Engineer: The target is YunG, from Bacillales: MDHVQRKQIYEALIKSWSIETSSKWIIENPAKGQCGVTALVVQDIYGGELKKTKVRAAWHFYNFIEGQRIDFTEAQFNGKLNYMDMESNREEAFADTNERQYSILKKKITKEFKLSFDS

The starting binder is this nanobody: EVQLVESGGRLVRTGGSLRLSCAASGSISSDVIMGWFRQAPGKEREVVALISGGGRLTWHADFVKGRFTISRDNAKNTVYLQMNSLKPEDTAVYYCAAYDLSTGRSYWGQGTQVTVSS

In silico complex, binder last:
Amino acid sequence: MDHVQRKQIYEALIKSWSIETSSKWIIENPAKGQCGVTALVVQDIYGGELKKTKVRAAWHFYNFIEGQRIDFTEAQFNGKLNYMDMESNREEAFADTNERQYSILKKKITKEFKLSFDS
Amino acid sequence: EVQLVESGGRLVRTGGSLRLSCAASGSISSDVIMGWFRQAPGKEREVVALISGGGRLTWHADFVKGRFTISRDNAKNTVYLQMNSLKPEDTAVYYCAAYDLSTGRSYWGQGTQVTVSS
């Protein structure tokens, strides 16, 4: 998977992730704990499918967009993931987050979009 | 390259409704954010509403909230702006715009005039 694909949205996510979008956020690992909330917002932006794979004892959520796996929160892990690409849905991804965190990430991403038109 | 053609602008009375359409050339990918902007005489262009490629993420400026609604029909490559409860201060040229998240390029239509009479 090419890390640079969709670089603009990835940079917007990096700017938007905080303790307000996941209680596990830390500056050294800004994607930490962000997989559910990010997968939901990415699906809001692009459409496509939600997928999941098992990482130790927990589910890890990500996206398929136009048939391509897109995992913006992969960097939170120290090694390569074994992607099972199991079907998921918004209810499962939402269990990994809450309404407040989801609303905050959406708001921050939308602000980045407005700024992009002004550039 | 994306070409955008707006239509639907016309003269309407205060309190009236109007629906603007923006047809995009070719297929618009999921990477393309669409929007409506407006510019009144002597004023700067301002963002009215935005919609994501998937159609699920929308945003509306506070000055049109509750009155205008952006929507998107991906099968027709068309974006709409439903304008209700129109006021004289809504008089402007309305522009359709696209921002391609994959390239960072912006595309603009030629504009359609909306005039709201008292």
């Amino acid at each position: 998977m090419d890390h640079v694909q969709r670089k603009q949205i990835y940079e917007a996510l990096i700017k938007s992730w905080s303790i307000e979008t996941s209680s596990k956020w830390i500056i050294e690992n800004p994607a930490k704990g962000q997989c559910g909330v990010t997968a939901l917002v990415v699906q809001d932006i692009y459409g496509g499918e939600l997928k999941k794979t098992k990482v130790r004892a927990a589910w890890h959520f990500y996206n398929f967009i136009e048939g391509q796996r897109i995992d913006f929160t992969e960097a939170q892990f120290n090694g390569k993931l074994n992607y099972m690409d199991m079907e998921s849905n918004r209810e499962e991804a939402f269990a990994d987050t809450n309404e407040r965190q989801y609303s905050i990430l959406k708001k921050k991403i939308t602000k980045e979009f407005k700024l992009s038109f002004d550039s | 390259e994306v070409q955008l053609v707006e239509s639907g602008g016309r003269l309407v009375r205060t309190g009236g409704s109007l629906r603007l359409s923006c047809a995009a050339s070719g297929s618009i990918s999921s990477d393309v954010i669409m929007g409506w902007f407006r510019q009144a005489p002597g004023k700067e262009r301002e963002v009215v509403a935005l919609i994501s490629g998937g159609g699920r993420l929308t945003w509306h400026a506070d000055f049109v909230k509750g009155r205008f609604t952006i929507s998107r029909d991906n099968a027709k490559n068309t974006v709409y702006l439903q304008m209700n409860s129109l006021k004289p201060e809504d008089t402007a040229v309305y522009y359709c715009a696209a921002y391609d998240l994959s390239t960072g390029r912006s595309y603009w239509g030629q504009g359609t005039q909306v005039t709201v009479s008292s």

How does it sit?

Analyst: Every structure and outcome here is computed rather than measured. Numbering is sequential along each chain, not by an antibody scheme. The nanobody covers a mostly helical surface. Its CDR2 hydrogen-bonds to the backbone of target Asp44 and Ile45, while its Ile33, Phe37, Leu50 and Ala97 gather around target Phe117. In CDR1, Asp31 forms a salt bridge with target Arg6, and in CDR3, Tyr99 hydrogen-bonds to target Gln8.

Engineer: What does serine 102 to asparagine do in CDR3?

Analyst: Predicted binding is improved, and this mutant becomes the working design. The serine has no lasting contact, and the longer asparagine only grazes target Arg6. Binder Tyr99 gains packing against target Gln8 while binder Leu101 leaves target Phe113, so the contacts offer no clear explanation.

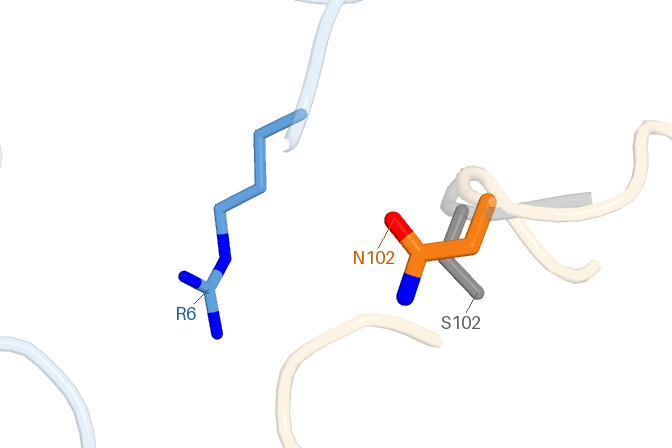
Serine 102 to asparagine near target Arg6, with the old side chain gray, the new one orange and target residues blue. Dashes in these pictures mark polar contacts in a single prediction; the text goes by what most predictions agree on, which may be fewer bonds.

Engineer: And glycine 54 to alanine in CDR2, with serine 106 to asparagine in CDR3?

Analyst: Predicted binding is essentially unchanged, so neither is kept. Ala54 retains the backbone hydrogen bond to target Ile45 and adds packing against target Tyr46. Asn106, unlike the serine, engages the target, at the Ser116 backbone and Phe117. Losses elsewhere, including binder Leu50 against target Phe113, may offset these gains.

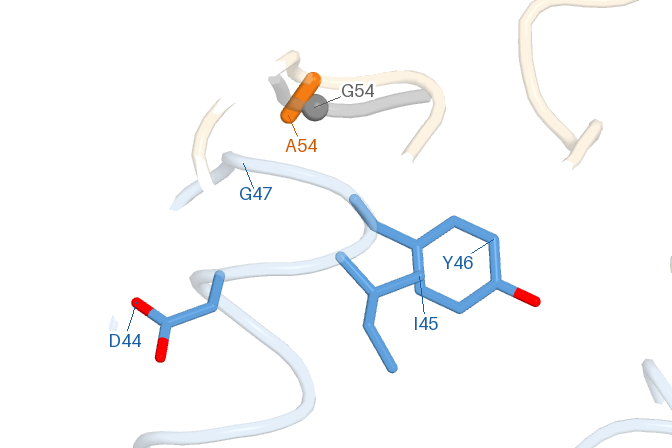
Glycine 54 to alanine beside target Ile45 and Tyr46.

Engineer: What about glycine 54 to tyrosine, arginine 56 to lysine, leucine 57 to isoleucine and leucine 101 to threonine?

Analyst: That set is computed to be strongly unfavorable, with no reliable placement of the binder. In the working design, Arg56 and Leu57 hold target Asp44, and Leu101 lies against target Gln8, Ile9 and Tyr46. Reshaping CDR2 while shortening a hydrophobic CDR3 side chain may disturb both patches.

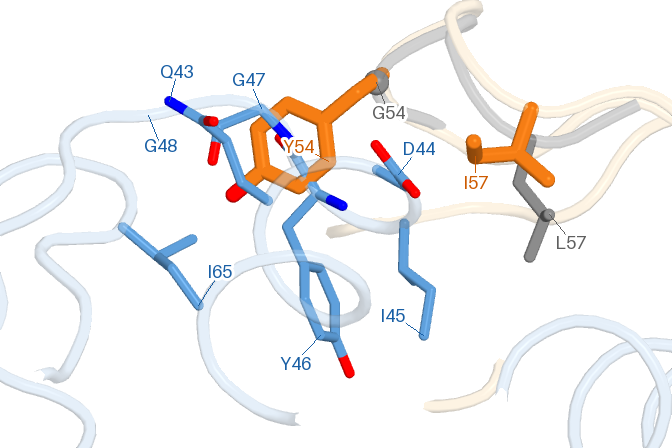
Leucine 57 to isoleucine and glycine 54 to tyrosine, overlaid on the earlier pose near target Asp44, Ile45 and Tyr46.

Engineer: How does serine 52 to alanine fare with tyrosine 99 to arginine?

Analyst: Predicted binding is greatly reduced, and the pose is uncertain. Alanine lacks the hydroxyl that Ser52 offers the backbone of target Asp44 and Ile45, and arginine replaces a ring resting on target Gln8, Ser116 and Phe117. Either edit could be responsible.

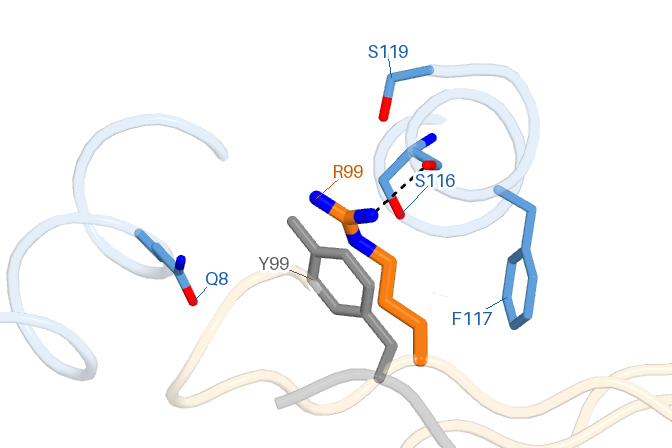
Tyrosine 99 to arginine with target Gln8, Ser116 and Phe117.

Engineer: Suppose tyrosine 99 to arginine comes with glycine 53 to proline, in CDR2.

Analyst: This pair sharply reduces predicted binding. Pro53 touches target Ile45 and Tyr46 but, lacking an amide hydrogen, gives up glycine's backbone bond to that isoleucine. Arg99 hydrogen-bonds to target Ser116 but loses target Gln8. This mutant alone cannot separate the two losses.

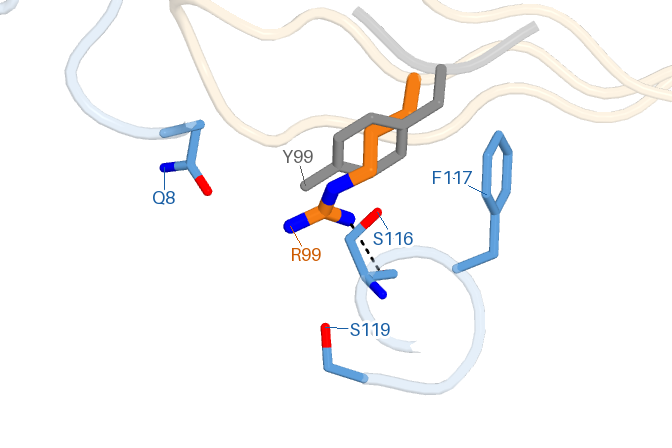
Tyrosine 99 to arginine beside target Gln8, Ser116 and Phe117.

Engineer: What of isoleucine 33 to aspartate in CDR1, plus arginine 56 to tyrosine?

Analyst: The mutant is computed to be very unfavorable and has no dependable pose. Aspartate puts a charge where Ile33 meets target Phe113 and Phe117, probably a costly place to bury one. Tyrosine also cannot reproduce Arg56's salt bridge to target Asp44.

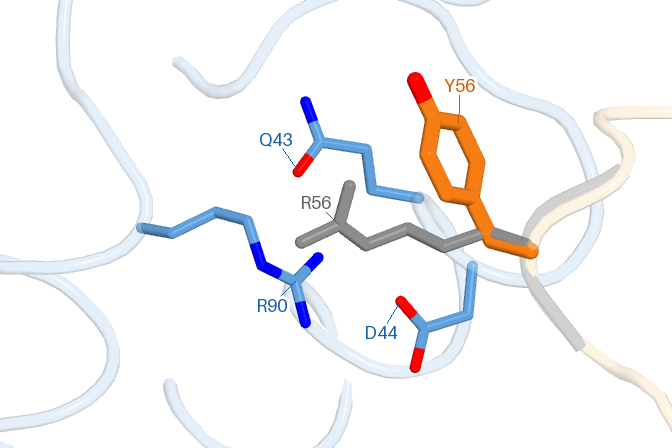
Arginine 56 to tyrosine, overlaid on the earlier pose near target Asp44 and Arg90.

Engineer: And glycine 54 to alanine with tyrosine 99 to phenylalanine?

Analyst: Predicted binding is much reduced, and the binder's position is unresolved. Since Ala54 is tolerated alongside Asn106, suspicion falls on Phe99, which keeps the ring but lacks the hydroxyl for bonding to target Gln8.

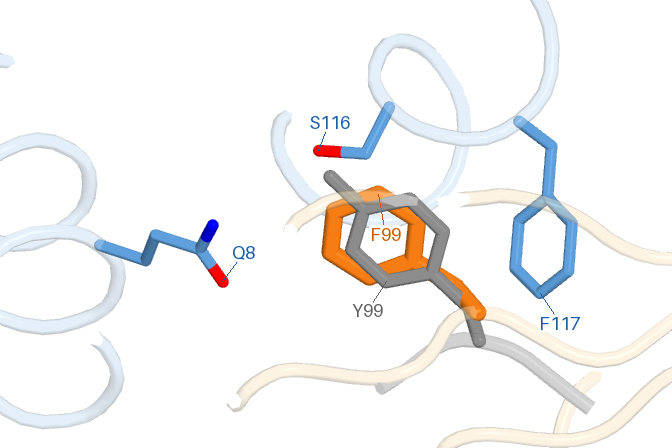
Tyrosine 99 to phenylalanine with target Gln8, Ser116 and Phe117.

Engineer: Consider serine 30 to arginine, glycine 55 to arginine, alanine 97 to leucine and alanine 98 to leucine.

Analyst: Together they are computed to be highly unfavorable, leaving no trustworthy pose. All four enlarge small residues: Ser30 sits by target Tyr46 and Glu66, Gly55 skims target Asp44, and the alanines lie at or near target Phe117. Crowding is a plausible cause.

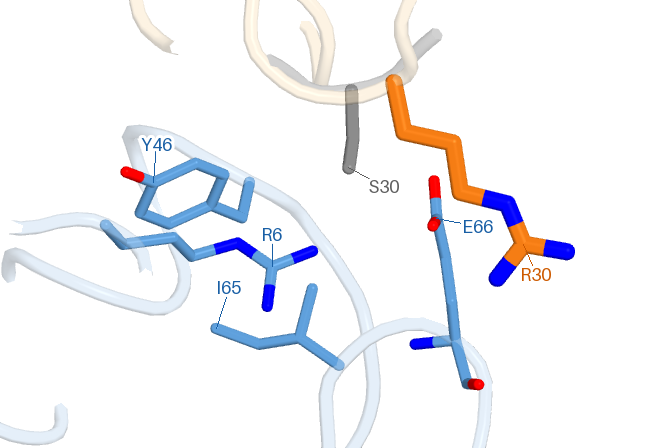
Serine 30 to arginine, overlaid on the earlier pose near target Tyr46 and Glu66.

Engineer: What if serine 30 to arginine joins serine 52 to alanine, arginine 56 to isoleucine and tyrosine 99 to arginine?

Analyst: Predicted binding is heavily reduced. Arg30 trades a hydrogen bond to target Glu66 for one to the backbone of target Tyr46. Ala52 and Ile56 still touch the target but lose, respectively, the hydrogen bonds to its backbone and the salt bridge, while Arg99 misses target Gln8. Packing apparently does not compensate for those polar contacts.

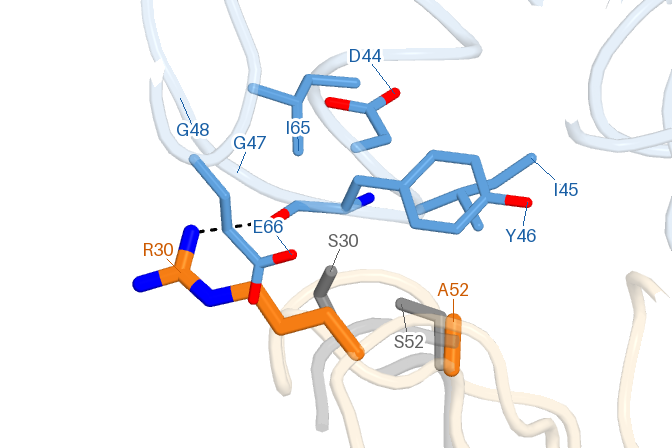
Serine 30 to arginine and serine 52 to alanine with target Asp44, Ile45, Tyr46 and Glu66.

Engineer: How about arginine 56 to histidine with leucine 57 to histidine?

Analyst: The result is a large reduction in predicted binding, without a credible pose. Histidine is shorter than arginine and mostly neutral, so it probably pairs less well with target Asp44. At binder position 57, a polar ring replaces a leucine fitted against target Asp44, Lys106 and Phe113.

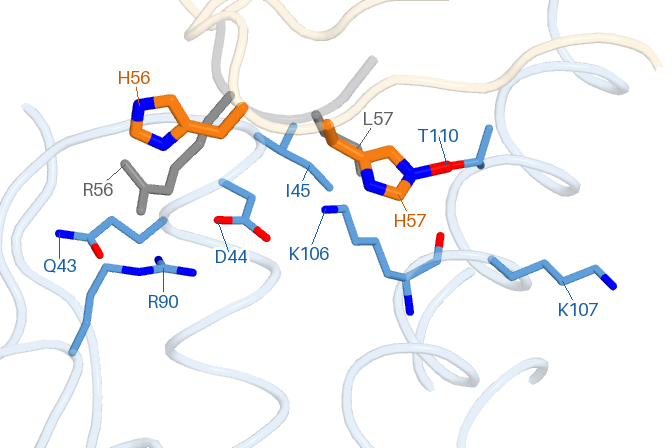
Arginine 56 to histidine and leucine 57 to histidine near target Asp44, Arg90 and Lys106.

Engineer: What does glycine 53 to proline do alone?

Analyst: It leaves predicted binding about the same and is not kept. The backbone bond to target Ile45 gives way to packing against target Tyr46, so that bond appears dispensable.

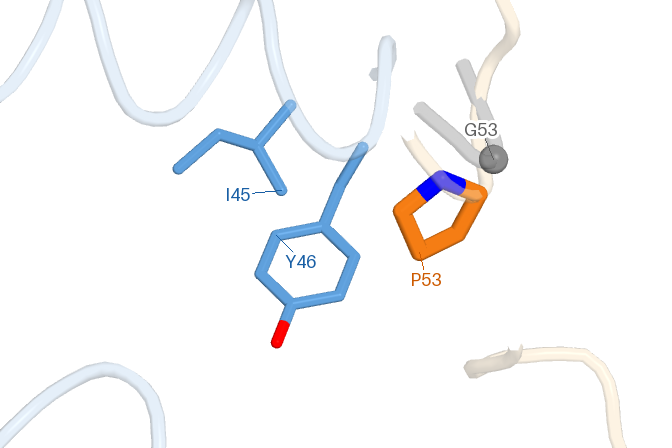
Glycine 53 to proline beside target Ile45 and Tyr46.

Engineer: And tyrosine 99 to arginine alone?

Analyst: By itself it is computed to be strongly unfavorable. Arginine keeps the packing against target Ser116 and Phe117 and adds hydrogen bonds to that serine, but loses target Gln8. As with Phe99, the missing glutamine contact is a likely cause.

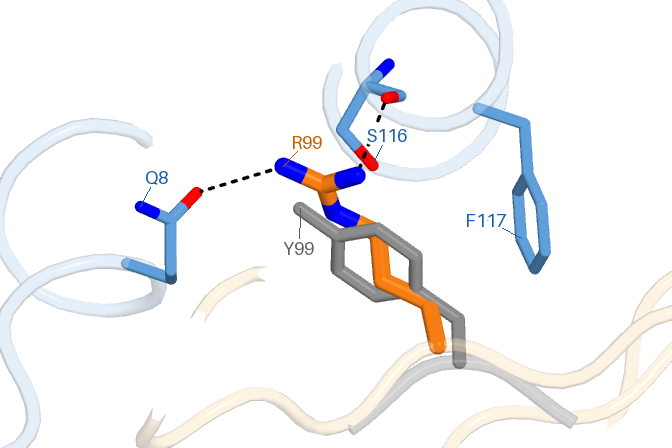
Tyrosine 99 to arginine near target Gln8, Ser116 and Phe117.

Engineer: What happens with isoleucine 33 to valine and glycine 54 to alanine?

Analyst: Predicted binding is improved, and both join Asn102 in the working design. Valine is smaller but still hydrophobic, and keeps contact with target Phe113 and Phe117. Ala54 adds packing against target Tyr46, and binder Leu57 gains target Ile45 and Thr110. Three hydrogen bonds disappear elsewhere, so a better nonpolar fit may outweigh them, though neither edit can take sole credit.

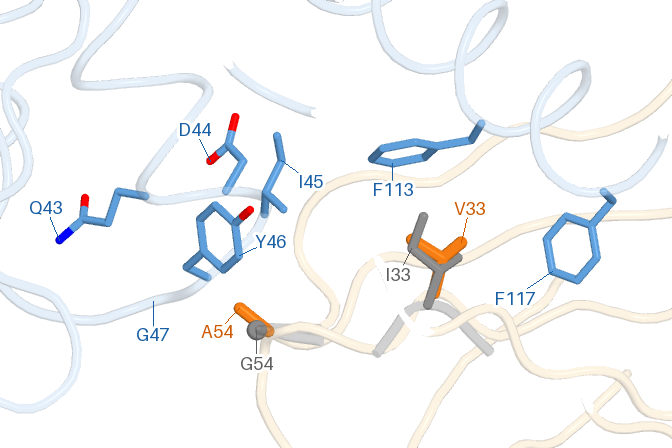
Isoleucine 33 to valine and glycine 54 to alanine with target Ile45, Tyr46, Phe113 and Phe117.

Engineer: From there, what about valine 32 to serine in CDR1, with glycine 53 to proline?

Analyst: Predicted binding stays about level, and the working design stands. Neither residue at binder position 32 steadily touches the target. Pro53 again exchanges a backbone bond for packing, here against target Ile45 and Tyr46, seemingly an even trade.

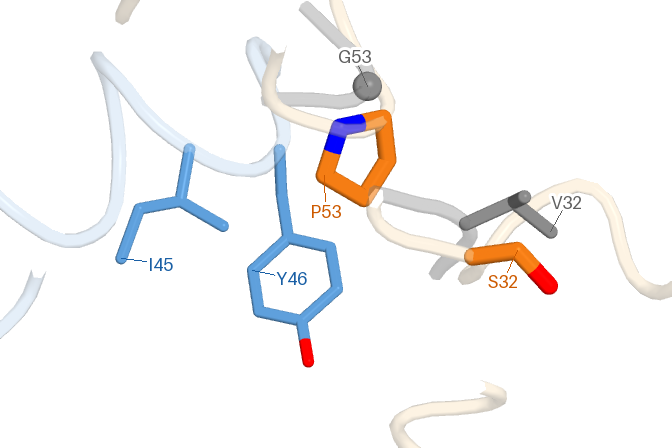
Valine 32 to serine and glycine 53 to proline with target Ile45 and Tyr46.

Engineer: And aspartate 31 to glycine, serine 52 to threonine, leucine 101 to arginine and serine 106 to alanine?

Analyst: Predicted binding is severely reduced, and the binder cannot be placed with confidence. Gly31 cannot form the salt bridge to target Arg6, Thr52 adds a branch beside target Ile45, and Arg101 brings charge to where leucine meets target Ile9 and Phe113. Any of these could contribute.

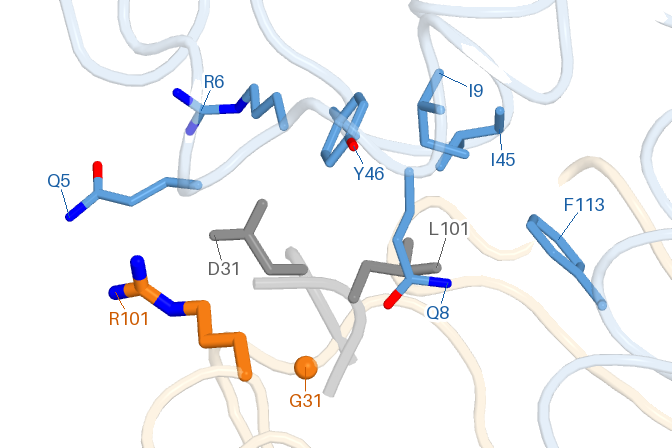
Leucine 101 to arginine and aspartate 31 to glycine, overlaid on the earlier pose near target Arg6, Ile9 and Phe113.

Engineer: What about glycine 53 to proline, tyrosine 99 to arginine, glycine 104 to glutamine and serine 106 to asparagine?

Analyst: The combination is computed to be favorable, and all four enter the working design. This time Arg99 hydrogen-bonds to both target Gln8 and the backbone of target Ser116. Two previously unengaged CDR3 positions join in: Gln104 rests against target Gln8, and Asn106 bonds to the target's Ser116 backbone and touches its Phe117. Pro53 lies against target Ile45 without glycine's backbone bond. The new neighbors may help arginine reach the glutamine, but no mutant isolates that effect.

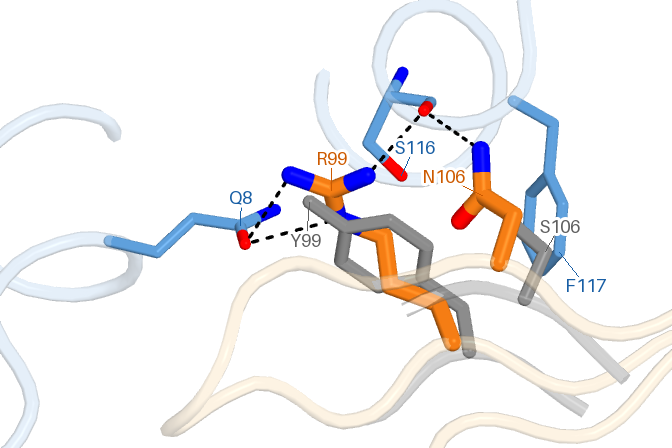
Tyrosine 99 to arginine and serine 106 to asparagine with target Gln8, Ser116 and Phe117.

Engineer: How does tryptophan 59 to lysine fare in CDR2?

Analyst: This single edit greatly reduces predicted binding and leaves the pose uncertain. Tryptophan's broad ring lies against target Thr110 and Lys114. A lysine offers less surface and may be repelled by the target's lysine.

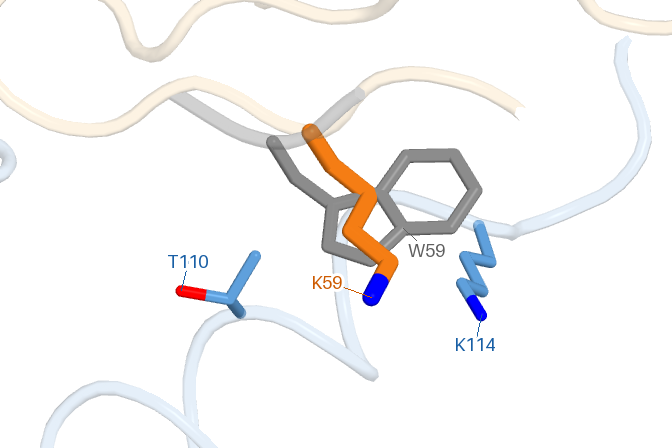
Tryptophan 59 to lysine beside target Thr110 and Lys114.

Engineer: And alanine 54 to histidine with leucine 101 to phenylalanine?

Analyst: The pair is computed to be very unfavorable. His54 keeps alanine's contacts and adds target Gly47. Phe101 leaves target Ile9 and Tyr46 for target Phe113 and Ser116. Meanwhile CDR1 loses its salt bridge to target Arg6 and its hydrogen bond to target Glu66, suggesting that the added bulk displaces it.

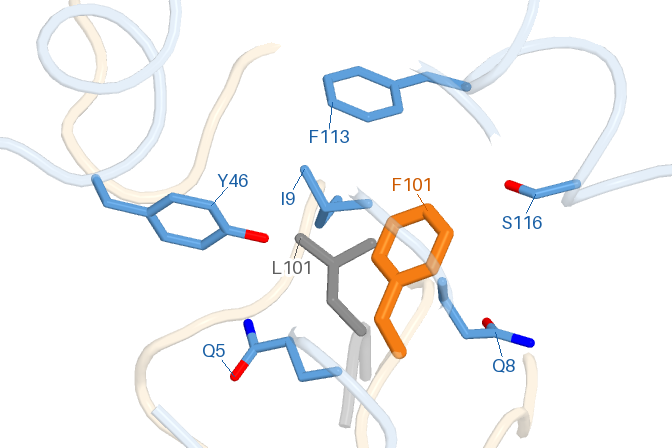
Leucine 101 to phenylalanine among target Gln8, Ile9, Tyr46, Phe113 and Ser116.

Engineer: Which design is best overall?

Analyst: The one carrying Val33, Pro53, Ala54, Arg99, Asn102, Gln104 and Asn106. Its predicted binding is greatly improved over the start, and its interface is modelled with confidence. Its sequence is: EVQLVESGGRLVRTGGSLRLSCAASGSISSDVVMGWFRQAPGKEREVVALISPAGRLTWHADFVKGRFTISRDNAKNTVYLQMNSLKPEDTAVYYCAARDLNTQRNYWGQGTQVTVSS

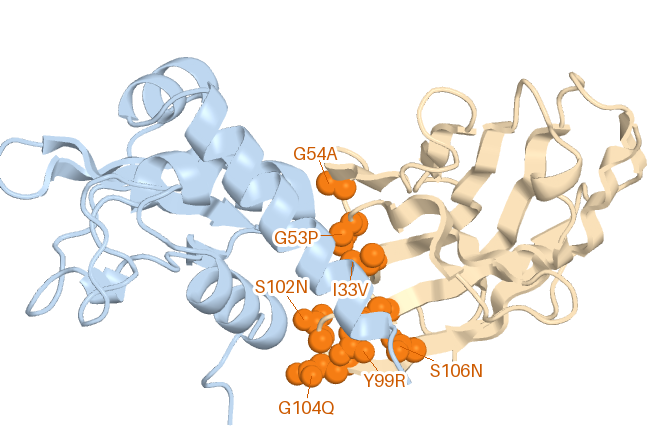
The final complex, with the target pale blue, the binder pale orange and side chains that differ from the start as orange spheres.

Engineer: So what does this target want from a binder?

Analyst: The predictions favor hydrophobic cover for target Phe113 and Phe117, supplied by binder Val33, Phe37, Leu50, Leu57, Ala97 and Trp108, with binder Trp59 against target Thr110 and Lys114. Along target Asp44 to Tyr46, they favor a CDR2 with serine at 52, glycine or proline at 53 and a small residue such as alanine at 54. Binder Arg56 stays against target Asp44, although the final model lacks their salt bridge.

They also favor a side chain at binder position 99 that hydrogen-bonds to target Gln8. Tyrosine does so, while arginine is seen to do so only in the design that includes Gln104 and Asn106. Binder Leu101 suits target Ile9 and Tyr46, and binder Ser30 and Asp31 provide polar partners for target Glu66 and Arg6.

The clearest things to avoid in the binder are lysine at 59 and arginine at 99 as a lone edit. Charge at 33 or 101, rings at 54 and replacements for Ser52, Arg56 or Leu57 also look unfavorable in the predictions, though that evidence comes only from combined edits.